# A nanobody against ribonuclease VapC

The nanobody covered a surface of ribonuclease VapC made of several helices and their adjoining loops, where aliphatic side chains lay among arginines and acidic residues.

Target sequence: MPADHERGLLDTNVLILRSRIEPAQLPREMAICAITLAELSAGVHLVSGDDADARSERARRLTVLQQVEHEFDSLPFDDAAARAFGRISAAVLDAGRTPRRRVAHLMIAAVAATHRLPLFTTNPDDFTGLAGIVDVVAIDHP

Starting nanobody: QVQLVESGGGLVQAGGSLRLSCAASGSISGIKEWGWYRQAPGKQRELVAAIDSDGDTEYADSVKGRFTLSRDNAKNTVYLQMNSLKPEDTAVYYCNVESWLDYWGQGTQVTVSS

The predicted pose of the binder on its target:
């Protein structure tokens, strides 16, 4: 069956893996945010070494970044998202977790909350305690 | 293609110790964080311990002082030393790596008998 969601914000893992994910699990209209672009860009530079495997992996990551930049107009992390991040941070603390760990995931959730978009993720555990702030849709890791 | 391989689980008496290992096979670059999670039957999966690239650790309150997470970057391996084990520590333990992608192991069973 197709996904129940017309539109959704993808976390970075879902975006990278999307060609391997059953289309029925994905929203009909996929959105991303600027935090995902930041993660993709940083990922190119995190590949260490200069052997053939390292060069190949950097090239692969750069290709993904360029394709995503071409395909999507990313949603910004703006003032509204910054305020939503504050509420998310408080909820994470109330759930007994530190908001400093996996910050990028929480910033993506903040953008999703601002736009009232469901957040599609392979890591729903990162978003425990955020009921009422963001609608989290779990994707099976392929 | 990257796989995480957990080992070291098993059956142990309360008060005993186990050491879990998680080794990454394949090429993982830019590891941001290693984590151990656990899930007991009928319960939600929970974070047990995590260590980031700077060596900063976080532990669940229920395991602080008993469990120690360490890593060997040369082997792309992390270890969870579990001391003073209790029956409530019984669960499947999962290794997680955050890199460009998030990777999960298949899990290893830890059973603590009274």

All structures and effects on binding were computed, not measured, and reflect how a prediction rated each interface. Numbering is sequential along each chain, and every mutation was in the binder.

## CDR3 and the flanking loops

The first mutant combined G30F, I51W and D102L. Binder Gly30 grazed target Leu46, Ile51 had no stable contact, and Asp102 formed a salt bridge with target Arg102 and hydrogen bonds with Asn13 and Asn123. Computed binding went down. No reliable pose emerged, leaving the cause unclear.

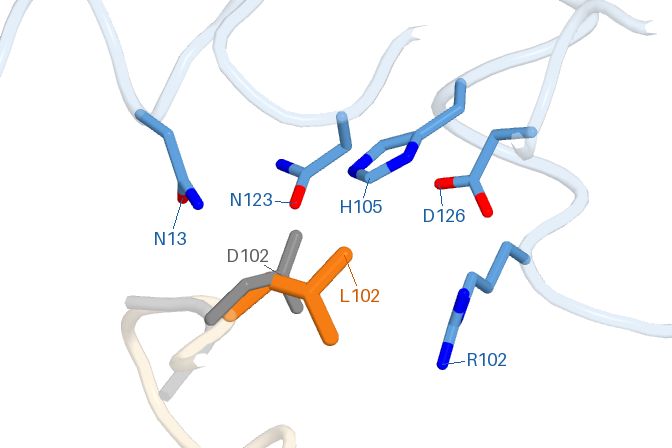
D102L near target Asn13, Arg102 and Asn123, with the old side chain gray, the new one orange and target residues blue. Here and below, any dashes link polar atoms that lie close in one sampled model; the text follows the consensus of the predictions, so the two can differ.

The next mutant paired D102L with G30R, beside target Leu46, and D56V, at a position without a steady partner. The score was essentially unchanged, and the starting design stayed. Binder Leu102 packed against target Arg102 and Asn123, while Arg30 made a backbone hydrogen bond with target Leu46. New CDR1 contacts may have offset the lost charge pairing.

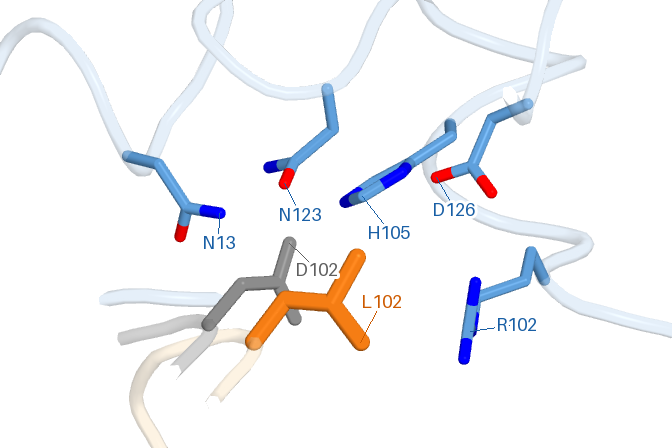
D102L beside target Arg102, His105 and Asn123.

W100M replaced a tryptophan resting against target Ile16, Leu40, Arg61 and Val64. The calculation disfavored it and gave no dependable pose. A slender, flexible methionine probably could not cover this largely nonpolar patch as the broad indole ring did.

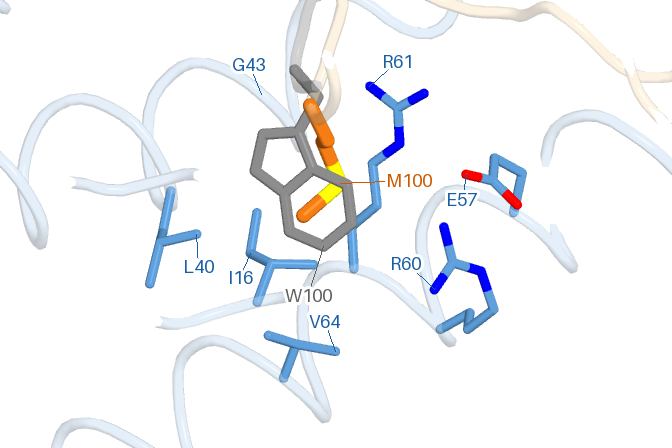
W100M among target Ile16, Leu40, Arg61 and Val64.

## CDR1, CDR2 and the target's arginines

G30V and E58D changed the glycine near target Leu46 and a glutamate that brushed target Arg97, Thr98 and Arg101. This mutant was superior by the score and became the best design so far. Binder Val30 packed against target Leu46 and bonded to its backbone, Ser29 gained a hydrogen bond to target Arg61, and Asp58 remained peripheral. Better seating of CDR1 was plausible, although neither mutation was tested alone.

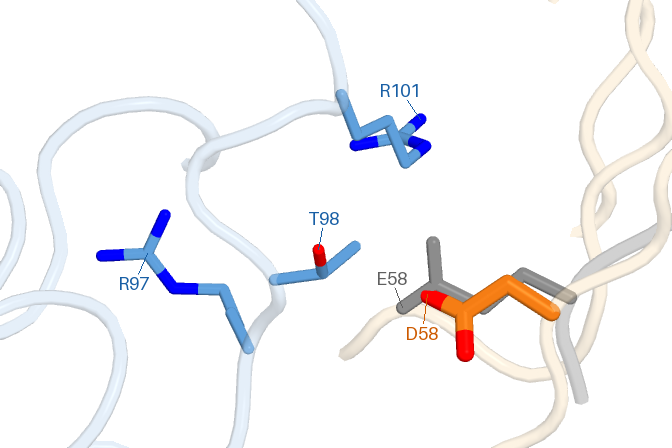
E58D near target Arg97, Thr98 and Arg101.

S29R and E98V replaced the serine bonded to target Arg61 and a glutamate salt-bridged to target Arg102. Computed binding fell sharply, and the binder could not be placed with confidence. Adding a positive charge and removing a negative one, both beside arginines, probably spoiled the electrostatic match.

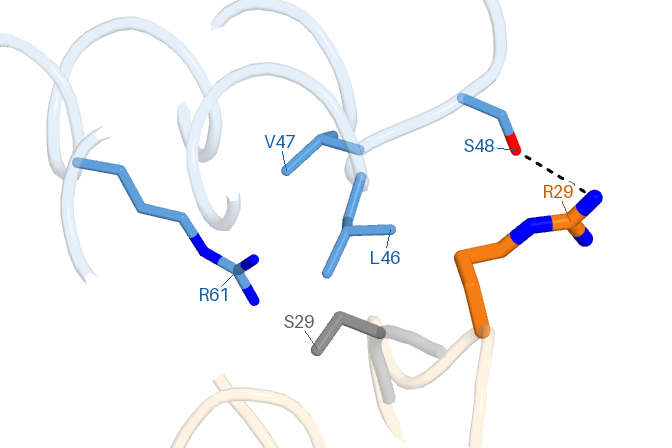
S29R beside target Leu46, Val47, Ser48 and Arg61.

D58K reversed the charge of a residue in light contact with target Thr98 and Arg101. It was strongly disfavored by the calculation. No reliable pose remained, but repulsion from nearby target arginines was a likely cause, since charges interact without close packing.

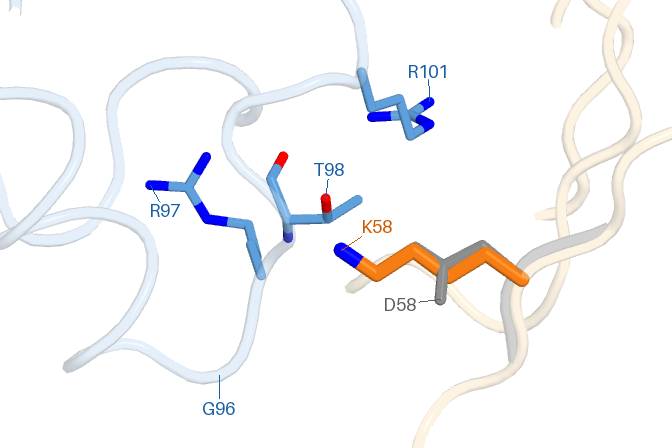
D58K, laid onto the earlier design's pose, near target Arg97, Thr98 and Arg101.

## Around target Arg61 and Leu46

I28T, S99D and L101A came together. Binder Ile28 grazed target Ser48, Ser99 lacked a steady partner, and Leu101 lay against target Asn13, Ile16 and Leu17. Computed binding rose, and all three were carried forward. Binder Asp99 formed a salt bridge with target Arg61, Ala101 still reached target Ile16, and Thr28 stayed marginal. The new charge pair was the likeliest contributor.

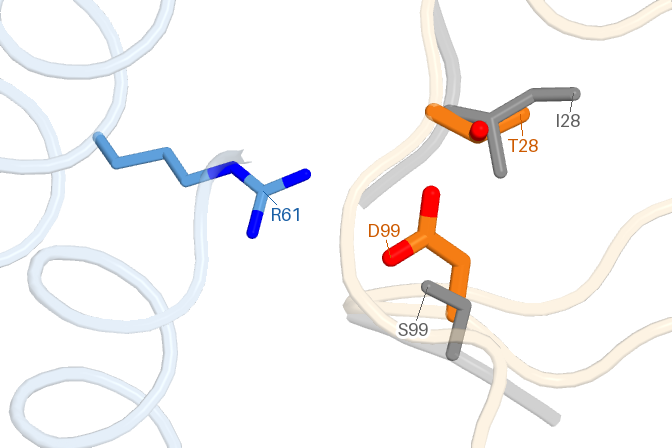
I28T and S99D with target Arg61.

S29G and D56N altered the serine bonded to target Arg61 and an aspartate with no stable contact. The calculation showed no clear preference, so neither was kept. Binder Gly29 only skimmed the target, and Asn56 found no partner. The serine's hydrogen bond seemed dispensable, perhaps because binder Asp99 also held that arginine.

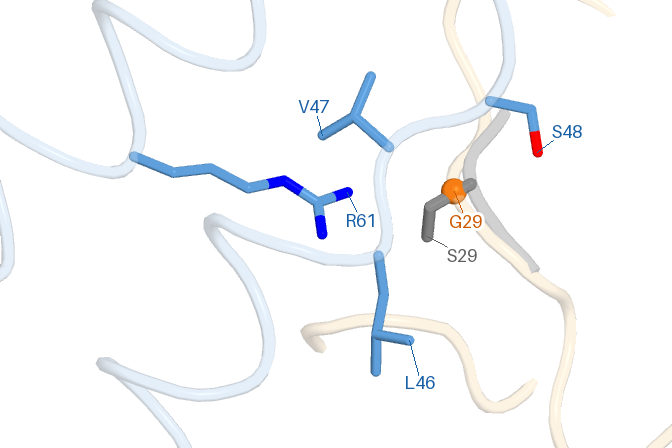
S29G near target Leu46, Val47, Ser48 and Arg61.

V30L enlarged a valine that by then only brushed target Leu46 and Ser48, while D56Y replaced the unengaged aspartate. Computed binding held level, and the best design so far stood. Binder Leu30 grazed target Leu46, and Tyr56 leaned on target Arg100. Extra bulk at these edges apparently added little.

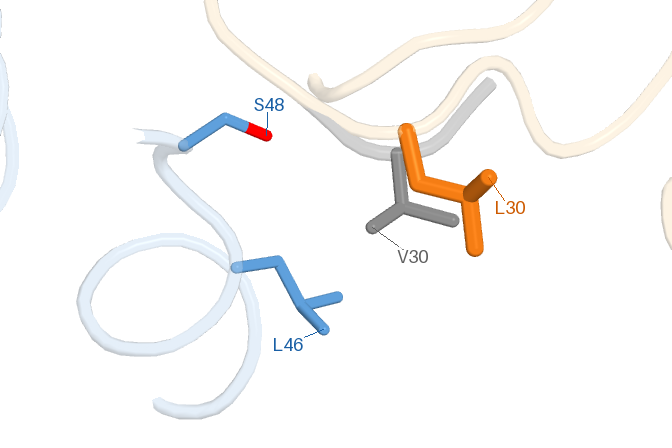
V30L beside target Leu46 and Ser48.

## CDR3 against target Arg102 and the helices

Another mutant carried D56N, E98D and A101L. Binder Asp56 had no steady partner, Glu98 paired with target Arg102, and Ala101 touched target Ile16. The result was inferior by the score. Binder Asp98 kept the salt bridge, Leu101 regained target Asn13 and Leu17, and Asn56 grazed target Arg100, but Asp102 lost a backbone hydrogen bond to target His141. These contacts did not clearly explain the decline.

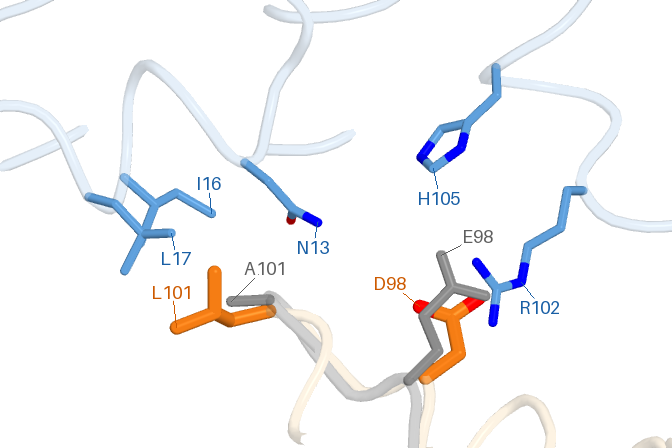
A101L and E98D with target Asn13, Ile16, Leu17 and Arg102.

S29G and E98V removed side chains that engaged target Arg61 and Arg102, respectively. Computed binding dropped. Both new residues made only glancing contact, and binder Arg45 lost its salt bridge to target Asp125. Because S29G had been tolerated earlier, losing the glutamate was the more probable cause.

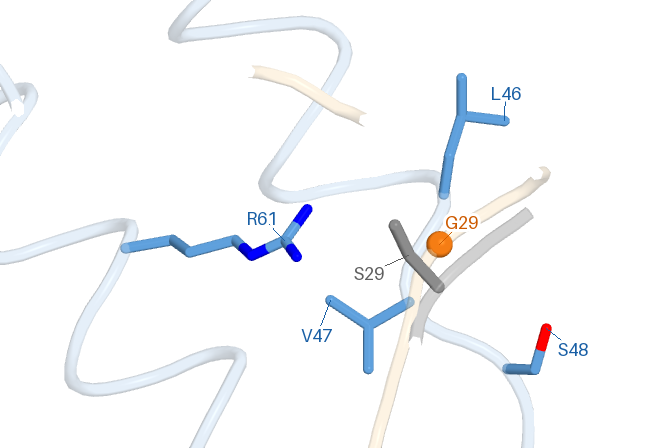
S29G with target Leu46, Val47, Ser48 and Arg61.

W100K and D102H replaced the tryptophan on the nonpolar patch and the aspartate hydrogen-bonded to target Asn13, Asn123 and His141. The mutant was far inferior by the score and had no trustworthy pose. Lysine probably suited the patch poorly, though the histidine's share could not be separated.

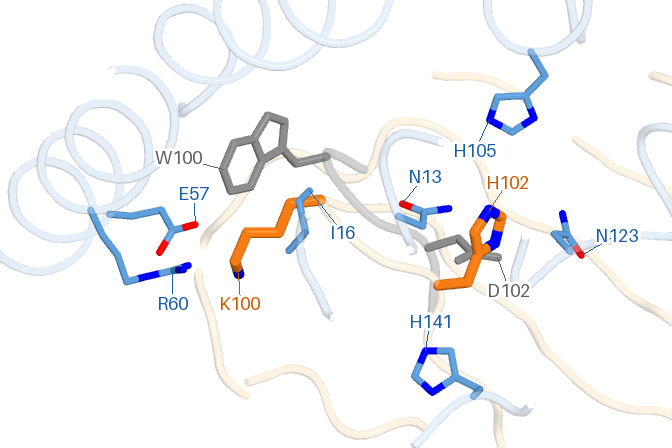
W100K and D102H near target Asn13, Ile16, Asn123 and His141.

A50S, W100F and D102W changed those same positions plus an alanine lying against target Arg101. The calculation disfavored the combination. Binder Ser50 hydrogen-bonded to target Arg101, Phe100 kept most of the patch but missed target Val64, and Trp102 packed against target Asn13, Arg102 and His105. The smaller ring at 100 and lost polar contacts, including those to target Asn123 and Asp125, may have outweighed the gains.

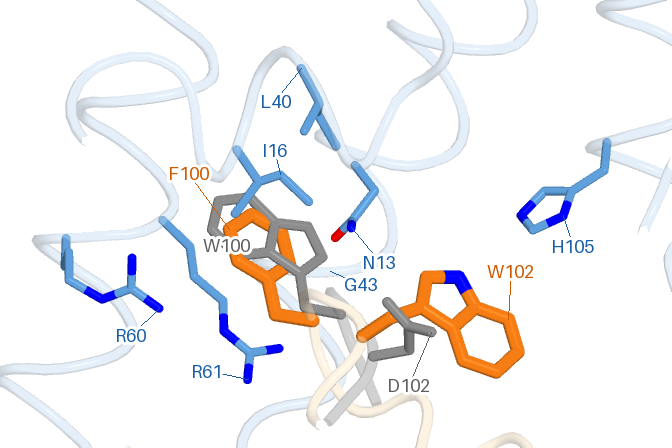
W100F and D102W among target Asn13, Ile16, Leu40, Arg61 and Arg102.

D99L exchanged only the aspartate paired with target Arg61. Computed binding declined. The leucine made no lasting contact, supporting the inference that the salt bridge was useful.

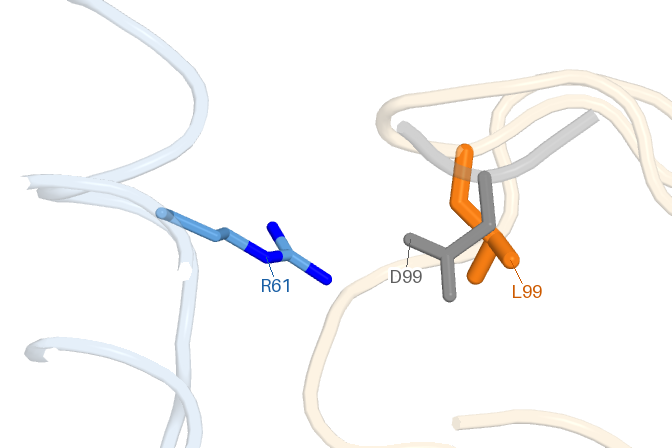
D99L beside target Arg61.

W100R put arginine where tryptophan had covered target Ile16, Leu40, Gly43, Arg61 and Val64. It was heavily disfavored by the calculation, with no convincing pose. A positive charge was presumably costly on a nonpolar surface bordered by target Arg60 and Arg61.

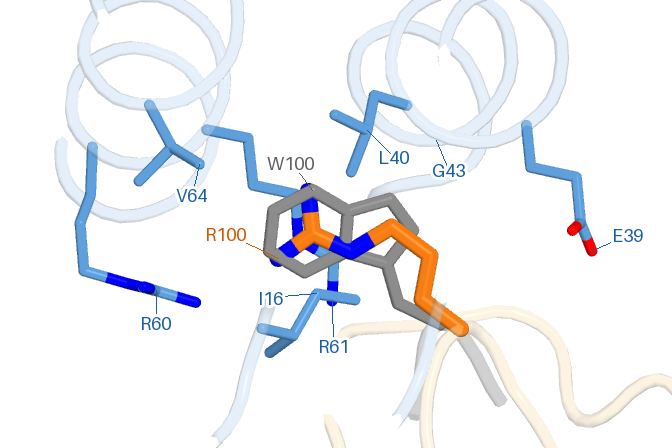
W100R among target Ile16, Leu40, Arg60, Arg61 and Val64.

## Beside target Asn13 and Ile16

A101I enlarged the alanine touching target Ile16. The calculation favored it, making it the best design so far. Binder Ile101 packed against both target Asn13 and Ile16, and CDR1 gained packing with target Leu46, Val47 and Asp53. The branched side chain probably filled this spot better.

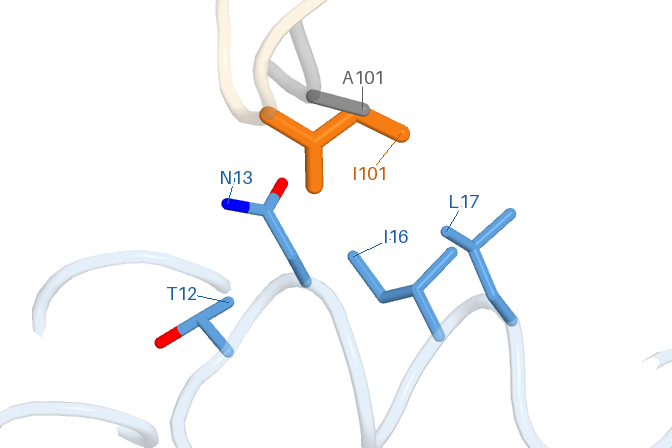
A101I near target Thr12, Asn13, Ile16 and Leu17.

V30S, T57I and I101E changed a valine bonded to the backbone of target Leu46, a threonine without steady contact, and the isoleucine on target Asn13 and Ile16. This mutant scored as inferior. Binder Ser30 hydrogen-bonded to target Arg61, Glu101 formed a salt bridge with target Arg60, and Ile57 stayed unengaged. However, binder Thr28 lost its hold on target Ser48 and Asp53, and the new polar pairs may not have repaid such losses.

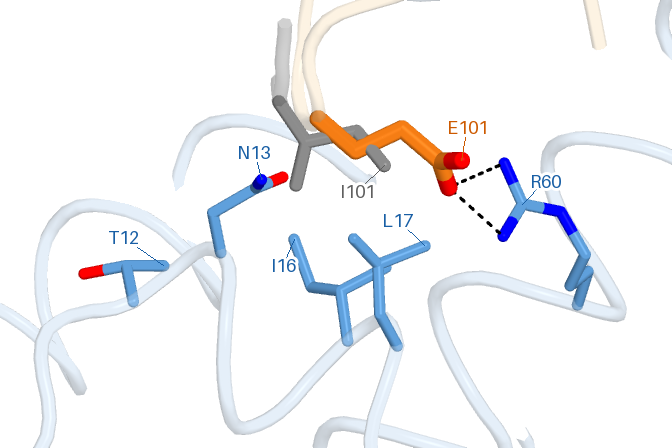
I101E with target Asn13, Ile16 and Arg60.

## The whole interface

The overall best design carried I28T, G30V, E58D, S99D and L101I. It was far superior to the start by the score, and its interface was predicted with moderate confidence.

Final sequence: QVQLVESGGGLVQAGGSLRLSCAASGSTSVIKEWGWYRQAPGKQRELVAAIDSDGDTDYADSVKGRFTLSRDNAKNTVYLQMNSLKPEDTAVYYCNVEDWIDYWGQGTQVTVSS

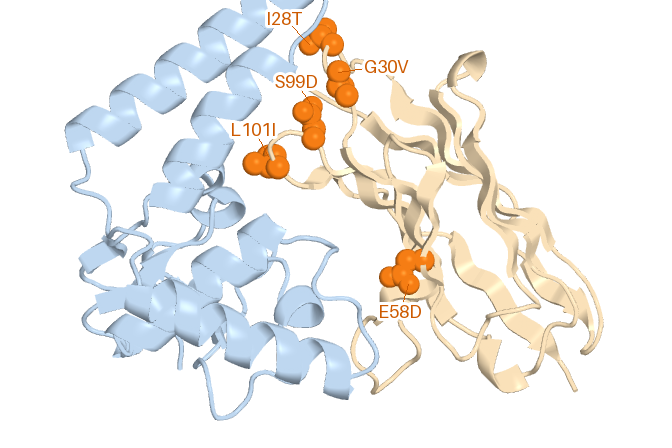
The final complex, with the target pale blue, the binder pale orange and side chains that differ from the start as orange spheres.

The predictions favored a hydrophobic center surrounded by acidic residues. Binder Trp100 covered the patch around target Ile16, Leu40 and Val64, and every mutant replacing it scored lower. Next to it, isoleucine was preferred to alanine at 101. Binder Glu98 and Asp99 paired with target Arg102 and Arg61, respectively, while Glu33, never varied, bridged target Arg101 and Arg102. Binder Asp102 added polar contacts, although leucine was tolerated there in one combination. CDR1 held the backbone of target Leu46 and Ser48 through Thr28 and Val30, and binder position 56 appeared permissive.

The calculations argued against shrinking the ring at binder position 100, removing the acids at 98 or 99, and above all placing positive charge at 58 or 100, close to the target's arginines.